# Mutating a minibinder against a DUS-like FMN-binding protein

The target was a DUS-like FMN-binding domain-containing protein from Bilateria.

Target sequence: MTVNTPLCFRGKKILAPMVRVGTLPMRLLALDYGADIVYCEELIDIKMLQCKRVINEVLETVDFVAPNERIVFRTCEREREHVVFQMGSADAERALAVAKLVESDVAGIDINMGCPKEYSTKASGF

Starting minibinder: GYSLVVVRVEEEKKEEDGLTELTQYFYVLDLETNEEKKGAVITIYPEDGDPEDNLVEMKLIKLQ

Predicted complex (target, then binder):
């Protein structure tokens, strides 16, 4: 029954996004240390678009699962009003599609559009 | 900008009965107070698995 409130970053304690340490357990630990906003690791739009949203009743998480059964993004209700989903995207339509996929599960979405160059130097997602 | 940054991670593994118990000690620097905080995350997953893909259970521990 939670109403989504727009995130306010002013005066907030924010956990930096970092590869390998931006996973759910670390984000939750950061909340225990008083973080108000936690960033997930940057996720690639193409990889996210291949995912299905699955409720994991055992862990009480929402899992975004790739066709090869890898967990690409995992989140839970405890952080729903604190987590910023950070994505890398070179295409506005894909970025919007990913945003719609995750918008009910996160508090904010940070889109790194980067330079509109080829994806081969960074995006190897699938 | 950011207020909390992970500056160090240390890992410990125990394997028993086909499961791995991974303990990760996170050292987090608070850039506003310049204090370093320490916490632990314990994840349990199958020995042949991955702590993210095959996560069975997680526990969070504040150490400081």
């Amino acid at each position: 029954m939670t109403v989504n409130t727009p995130l306010c970053f002013r005066g907030k304690k924010i956990l930096a996004p970092m590869v390998r340490v931006g996973t759910l357990p670390m984000r939750l630990l950061a909340l225990d240390y008083g973080a108000d906003i936690v960033y997930c690791e940057e996720l690639i739009d193409i990889k996210m678009l291949q995912c299905k949203r699955v409720i994991n009743e055992v862990l009480e998480t929402v899992d975004f699962v790739a066709p090869n059964e890898r967990i690409v993004f995992r989140t839970c209700e405890r952080e729903r009003e604190h987590v910023v989903f950070q994505m890398g995207s070179a295409d506005a339509e894909r970025a919007l599609a990913v945003a719609k996929l995750v918008e009910s599960d996160v508090a904010g979405i940070d889109i790194n559009m980067g330079c509109p160059k080829e994806y081969s130097t960074k995006a190897s997602g699938f | 900008g950011y207020s909390l940054v992970v500056v160090r991670v240390e890992e410990e593994k125990k394997e028993e009965d086909g499961l791995t118990e991974l303990t990760q000690y996170f050292y987090v620097l608070d850039l506003e107070t310049n204090e370093e905080k320490k916490g632990a995350v314990i994840t349990i997953y199958p020995e042949d698995g991955d702590p993210e893909d095959n996560l069975v259970e997680m526990k969070l521990i504040k150490l400081q």

Every structure and outcome described here was computed, and none was measured in the lab.

## The binder's strands and the target's Lys13 and Tyr33

Round 1 changed the binder's aspartate 30 to alanine, and the variant came out far behind the starting design in the prediction. Asp30, on the second strand, had formed a salt bridge with the target's Lys13. Alanine has no charge to offer that lysine, a likely reason for the drop, although the variant could not be placed reliably on the target.

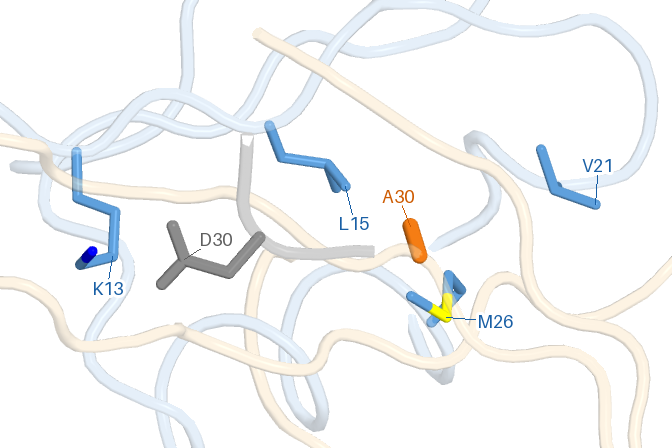
Aspartate 30 (gray) to alanine (orange), overlaid on the earlier design's pose, with the target's Lys13, Leu15, Val21 and Met26 in blue. Throughout, dashed lines are the polar contacts of just the one model drawn; the text goes by what most predictions agree on, which may be fewer bonds.

In round 2, mutating glycine 39 to alanine put the design behind in the prediction. The backbone of Gly39, on the binder's third strand, had made a hydrogen bond to the target's Tyr33. The new pose was uncertain, but so close to a target ring, even an added methyl group may have been awkward to fit.

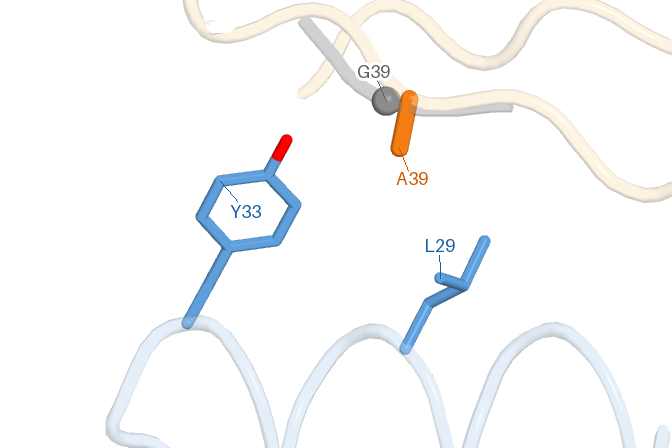
Glycine 39 to alanine, beside the target's Leu29 and Tyr33.

Round 3 paired glycine 39 to alanine with valine 41 to alanine, and it too came out behind. Further along the same strand, Val41 had rested against the target's Pro25 and Leu29. No dependable pose emerged, and since the glycine mutation had trailed on its own, the result said little about the valine.

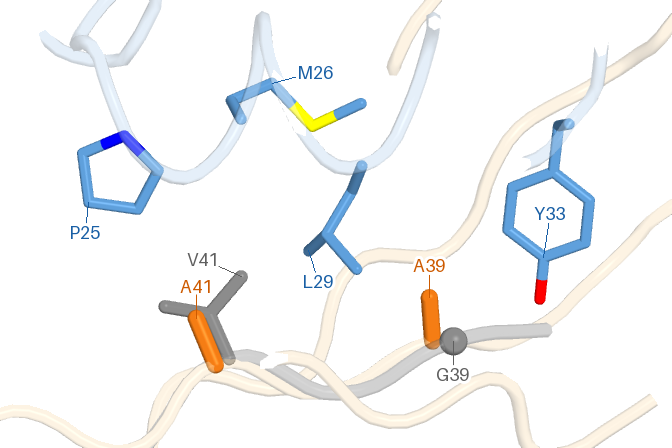
Glycine 39 and valine 41 each changed to alanine, with the target's Pro25, Met26, Leu29 and Tyr33.

Leucine 4 to glutamine, in round 4, fell behind in the prediction. On the binder's first strand, Leu4 had nestled against the target's Lys13, Leu15 and Ala35 while hydrogen bonding, backbone to backbone, with Ile14 and Ala16. Glutamine's placement was unclear, but its polar amide probably suited this largely greasy spot less well.

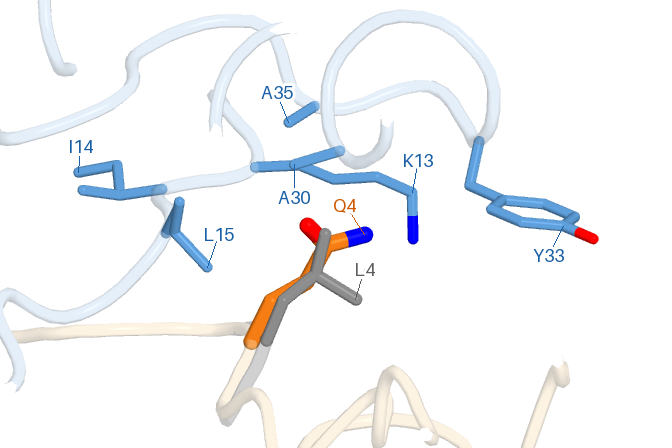
Leucine 4 to glutamine, among the target's Lys13, Ile14, Leu15 and Ala35.

Round 5 changed aspartate 30 to tryptophan and finished far behind the starting design, which was still the running best. Again there was no trustworthy pose. With both a small and a large uncharged replacement faring badly, the simplest inference was that the target's Lys13 favored a negatively charged partner.

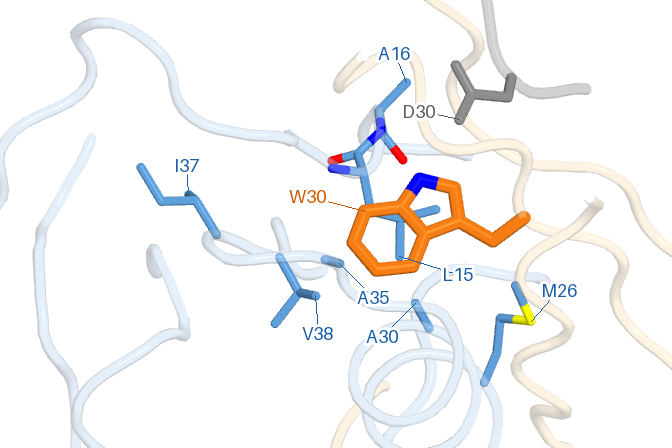
Aspartate 30 to tryptophan, overlaid on the earlier design's pose, with the target's Leu15, Ala16, Met26 and Ala35.

Round 6 combined glutamate 11 to tryptophan with glycine 39 to phenylalanine, and the prediction put the pair far behind. The binder's Glu11, on the first strand, had no consistent target contact, whereas Gly39 had bonded to the target's Tyr33. A bulky ring could have crowded that site, but with an unsettled pose and a second mutation, the cause remained open.

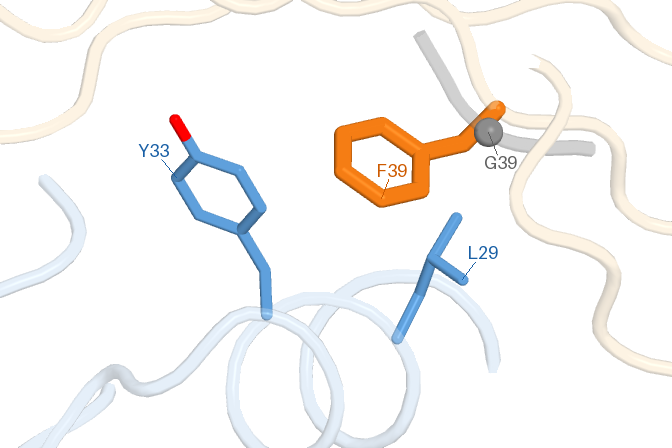
Glycine 39 to phenylalanine, beside the target's Leu29 and Tyr33.

## Along the target helix from Leu24 to Tyr33

In round 7, glutamine 64 to tryptophan came out about level with the running best, and it was not kept. This residue, at the tip of the binder's tail, made a backbone hydrogen bond to the target's Tyr33 both before and after. A bond made by the main chain can survive a very different side chain, which may explain the indifference.

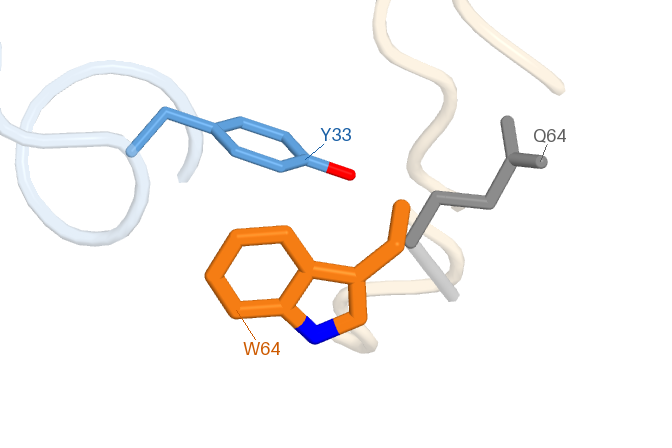
Glutamine 64 to tryptophan, with the target's Tyr33.

Round 8 changed valine 28 to phenylalanine and glutamine 64 to asparagine. The design came out ahead in the prediction and became the running best. On the second strand, Val28 had only grazed the target's Met26, but Phe28 reached the target's Leu15, Met26, Leu29, Ala30 and Tyr33. Asn64 kept the tail's backbone bond.

Elsewhere, the binder's Ser3 gained a hydrogen bond to the backbone of the target's Ile14, while its Leu4 and Val6 lost touch with the target's Ala35 and Val21, respectively. An aromatic ring filling a hydrophobic hollow was a plausible explanation for the gain, though neither mutation was tried alone.

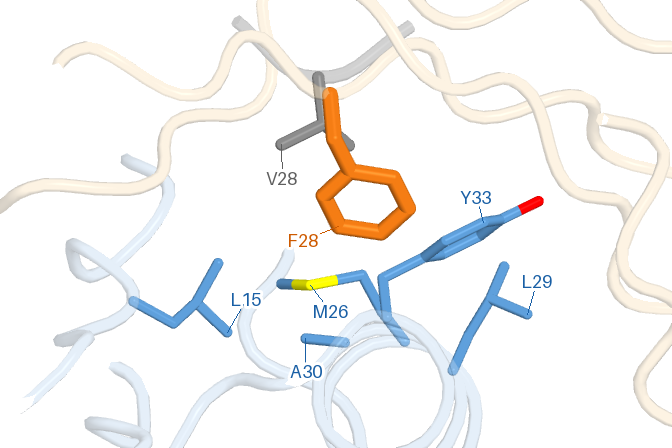
Valine 28 to phenylalanine, among the target's Leu15, Met26, Leu29, Ala30 and Tyr33.

Valine 41 to alanine and lysine 62 to proline came together in round 9, which moved ahead in the prediction, so both were carried forward. Ala41 only brushed the target's Pro25 and Leu29, where valine had sat snugly. On the fourth strand, Pro62 still lay against the target's Asp32 and Tyr33 but lacked lysine's hydrogen bond to the Asp32 backbone.

The binder's Leu55 also picked up the target's Arg74, and the binder's Glu32 lost its salt bridge to the target's Lys13. These changes, mostly losses, did not explain the improvement. Proline's rigid ring may have steadied the end of the strand.

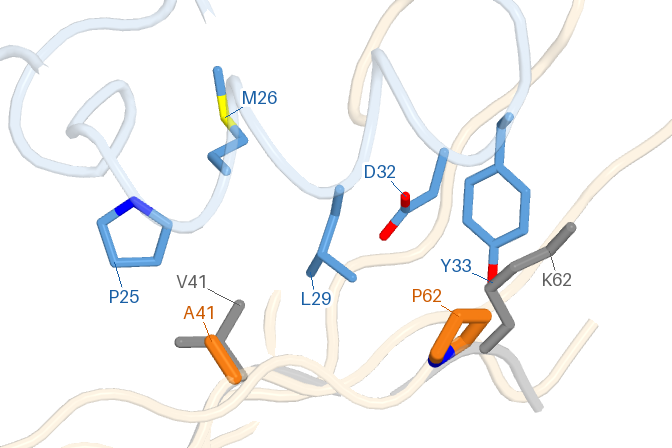
Lysine 62 to proline and valine 41 to alanine, with the target's Pro25, Leu29, Asp32 and Tyr33.

Round 10 changed phenylalanine 26 to methionine and alanine 41 back to valine, landing far behind the running best. The new methionine, on the second strand, touched the target's Met26 and Leu29 just as phenylalanine had, and Val41 regained its fit against the target's Pro25 and Leu29. The contacts offered no explanation. A flexible chain may have been a poor substitute for a flat ring, but the valine could also have contributed.

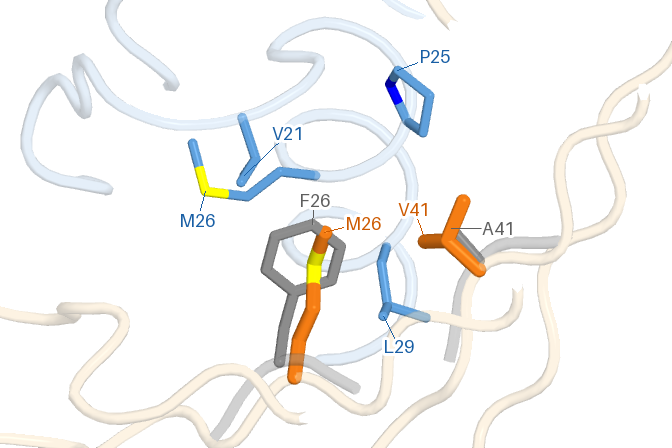
Phenylalanine 26 to methionine and alanine 41 to valine, with the target's Val21, Pro25, Met26 and Leu29.

## The binder's loops at the edges of the interface

In round 11, glutamate 52 to aspartate and leucine 55 to isoleucine left the design behind in the prediction. Both sat in one binder loop. The shorter Asp52 kept a backbone hydrogen bond to the target's Arg74 but no longer reached its Thr23, while Ile55 held on to the target's Leu59 and lost Arg74. The binder's Asn64 also lost its bond to the target's Tyr33. Either mutation could have loosened the fit.

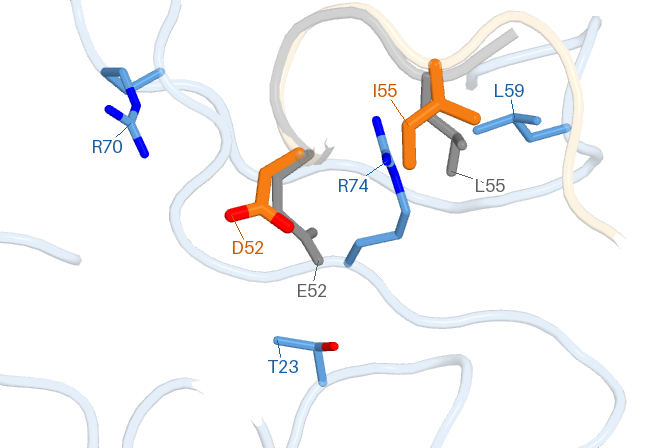
Glutamate 52 to aspartate and leucine 55 to isoleucine, with the target's Thr23, Leu59, Arg70 and Arg74.

Round 12 changed serine 3 to threonine, which came out ahead in the prediction and joined the running best. In the binder's opening loop, Thr3 made the same hydrogen bonds to the backbone of the target's Ile14 as serine had, while the neighboring Tyr2 lost its contact with Ile14. No new contact accounted for the gain. Threonine retains the hydroxyl and favors an extended backbone, so it may have helped hold this segment in shape for pairing.

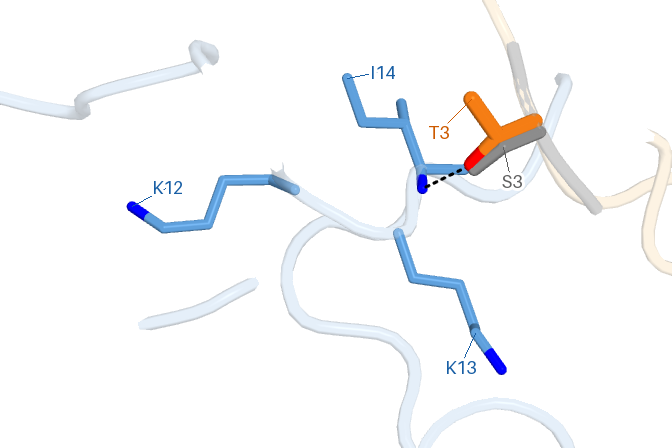
Serine 3 to threonine, beside the target's Lys12, Lys13 and Ile14.

With tyrosine 2 to serine and proline 62 to arginine, round 13 fell far behind. The binder's Tyr2 had lain against the target's Ala16, Pro17 and Tyr39, whereas Ser2 found no lasting partner. Next to it, Thr3 lost its bonds to the target's Ile14, and Leu4 traded the target's Leu15 for Ala30. Arg62 kept proline's contacts. The pattern suggested that the tyrosine ring anchored the opening segment, although a cost from losing proline could not be excluded.

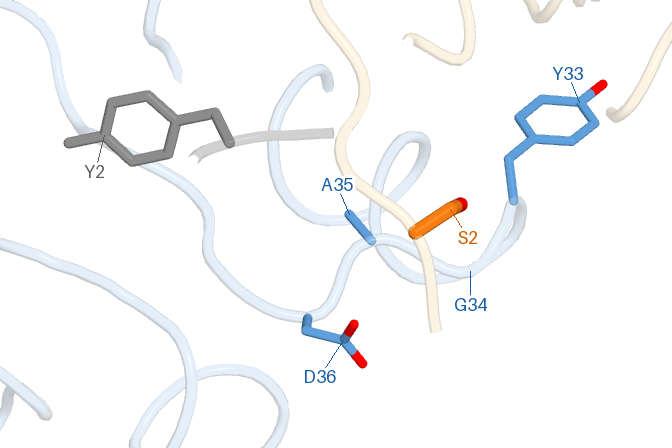
Tyrosine 2 to serine, with the old binder overlaid on the new pose, near the target's Tyr33, Gly34, Ala35 and Asp36.

## The third and fourth strands and the flanking loops

Round 14 changed alanine 41 to phenylalanine and proline 62 to tyrosine, and the result was far behind in the prediction. Phe41 pressed against the target's Pro25 and Met26, where alanine had only skimmed the helix. Tyr62 kept the target's Tyr33 but lost Asp32. The binder's Leu55 and Leu60 also parted from the target's Arg74 and Pro25, respectively, suggesting that one or both rings had nudged the binder out of position.

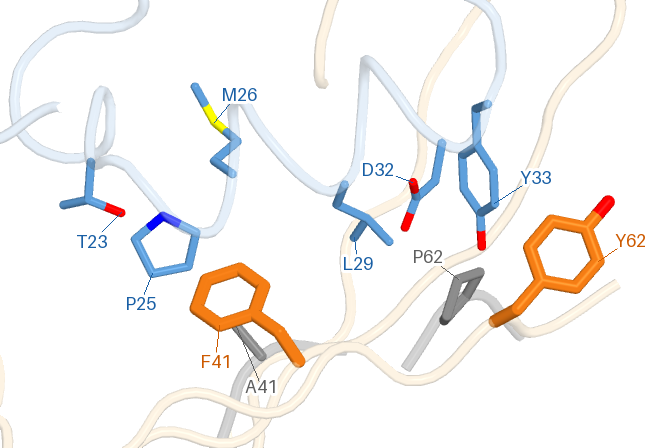
Proline 62 to tyrosine and alanine 41 to phenylalanine, with the target's Pro25, Met26, Asp32 and Tyr33.

Round 15 tried leucine 55 to isoleucine by itself, and it came out behind the running best. As in round 11, the side chain kept the target's Leu59 and lost Arg74. The two residues are the same size, but isoleucine branches closer to the backbone, so shape appeared to matter here as well as greasiness.

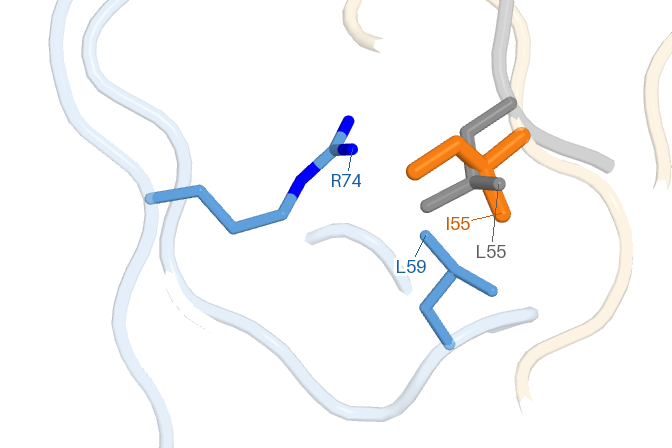
Leucine 55 to isoleucine, with the target's Leu59 and Arg74.

Glycine 39 to alanine returned in round 16 and finished far behind in the prediction. This time the contacts could be read: Ala39 leaned on the target's Leu29 and Tyr33, but its backbone hydrogen bond to Tyr33 was gone, and the binder's Leu55 lost the target's Arg74. The methyl group seemed to block a close approach, consistent with every earlier variant that put a side chain here.

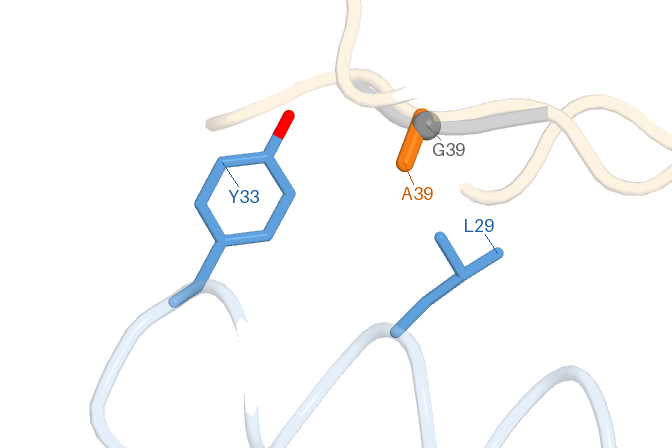
Glycine 39 to alanine, shown with the target's Leu29 and Tyr33.

Round 17 brought aspartate 53 to threonine and proline 62 to alanine, which together came out far behind. From its loop, the binder's Asp53 had lain against the target's Arg70, formed a salt bridge with it and hydrogen bonded to the backbone of Ile71. Neutral Thr53 made only glancing contact there.

Ala62 kept the target's Tyr33 but lost Asp32, and the binder's Leu55 slipped off the target's Arg74, although its Val9 gained the target's Val21. The missing charge pair was a likely cost, but its effect could not be separated from that of removing proline.

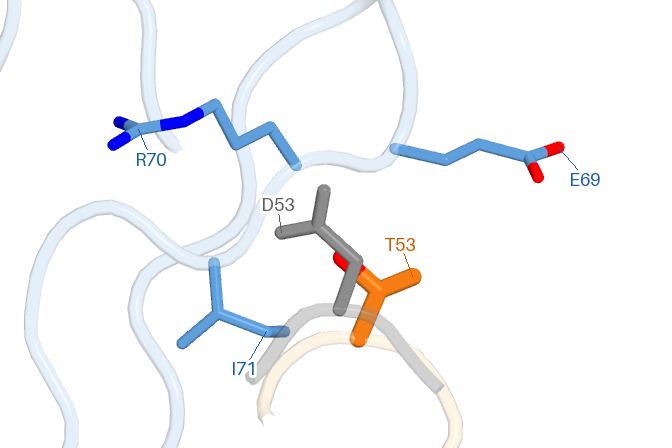
Aspartate 53 to threonine, beside the target's Glu69, Arg70 and Ile71.

In round 18, tyrosine 2 to lysine and leucine 60 to methionine put the design far behind in the prediction. The binder's Tyr2 had covered the target's Ala16, Pro17 and Tyr39, and Leu60, on the fourth strand, had fitted against the target's Pro25, Leu28 and Leu29. The new pose was too uncertain to interpret. Both replacements were more flexible and lysine added a charge, so either could have disturbed these mostly nonpolar contacts.

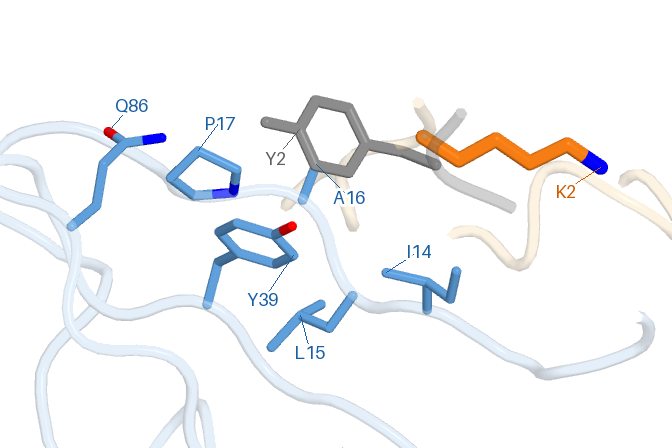
Tyrosine 2 to lysine, overlaid on the earlier design's pose, with the target's Ile14, Ala16, Pro17 and Tyr39.

## The whole interface

The best design overall was the one from round 12, which came out far ahead of the start and had a confidently predicted interface. It carried serine 3 to threonine, valine 28 to phenylalanine, valine 41 to alanine, lysine 62 to proline and glutamine 64 to asparagine.

Final sequence: GYTLVVVRVEEEKKEEDGLTELTQYFYFLDLETNEEKKGAAITIYPEDGDPEDNLVEMKLIPLN

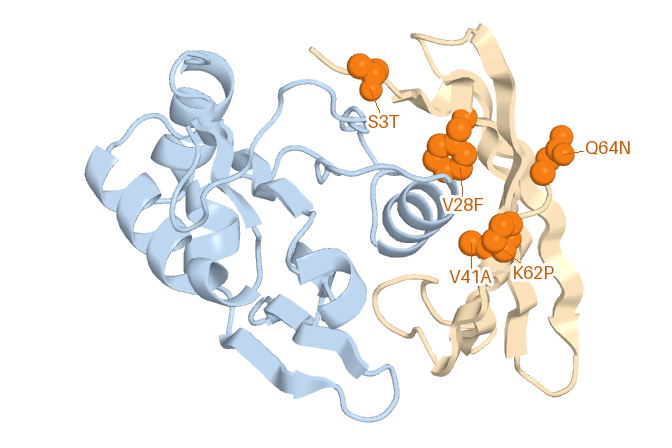
The final complex, with the target in pale blue, the binder in pale orange and the side chains that differ from the start as orange spheres.

Against this target, the predictions favored a hydrophobic face over the helix bearing Pro25, Met26, Leu29 and Tyr33. The binder supplied it with aromatic Phe26 and Phe28, supported by Val6, Met58 and Leu60. Small Ala41 and rigid Pro62 were favored as a pair. The target's Tyr33 also took hydrogen bonds from the binder's backbone at positions 38, 39 and 63, with glycine preferred at 39.

Around that core, the favored binder paired its backbone with the target's Ile14 and Ala16, using an aromatic ring at position 2, threonine at 3 and nonpolar leucine at 4. It offered Asp30 and Asp53 to the target's positively charged Lys13 and Arg70, and Leu55 to the target's Leu59 and Arg74. Binder position 64 appeared tolerant.

The clearest things to avoid in the binder, by these predictions, were removing the charge at 30, adding a side chain at 39, putting polar glutamine at 4 and swapping leucine for isoleucine at 55. On the less certain evidence of paired mutations, they also argued against losing the rings at 2 and 26, removing the acid at 53, or adding bulk at 41.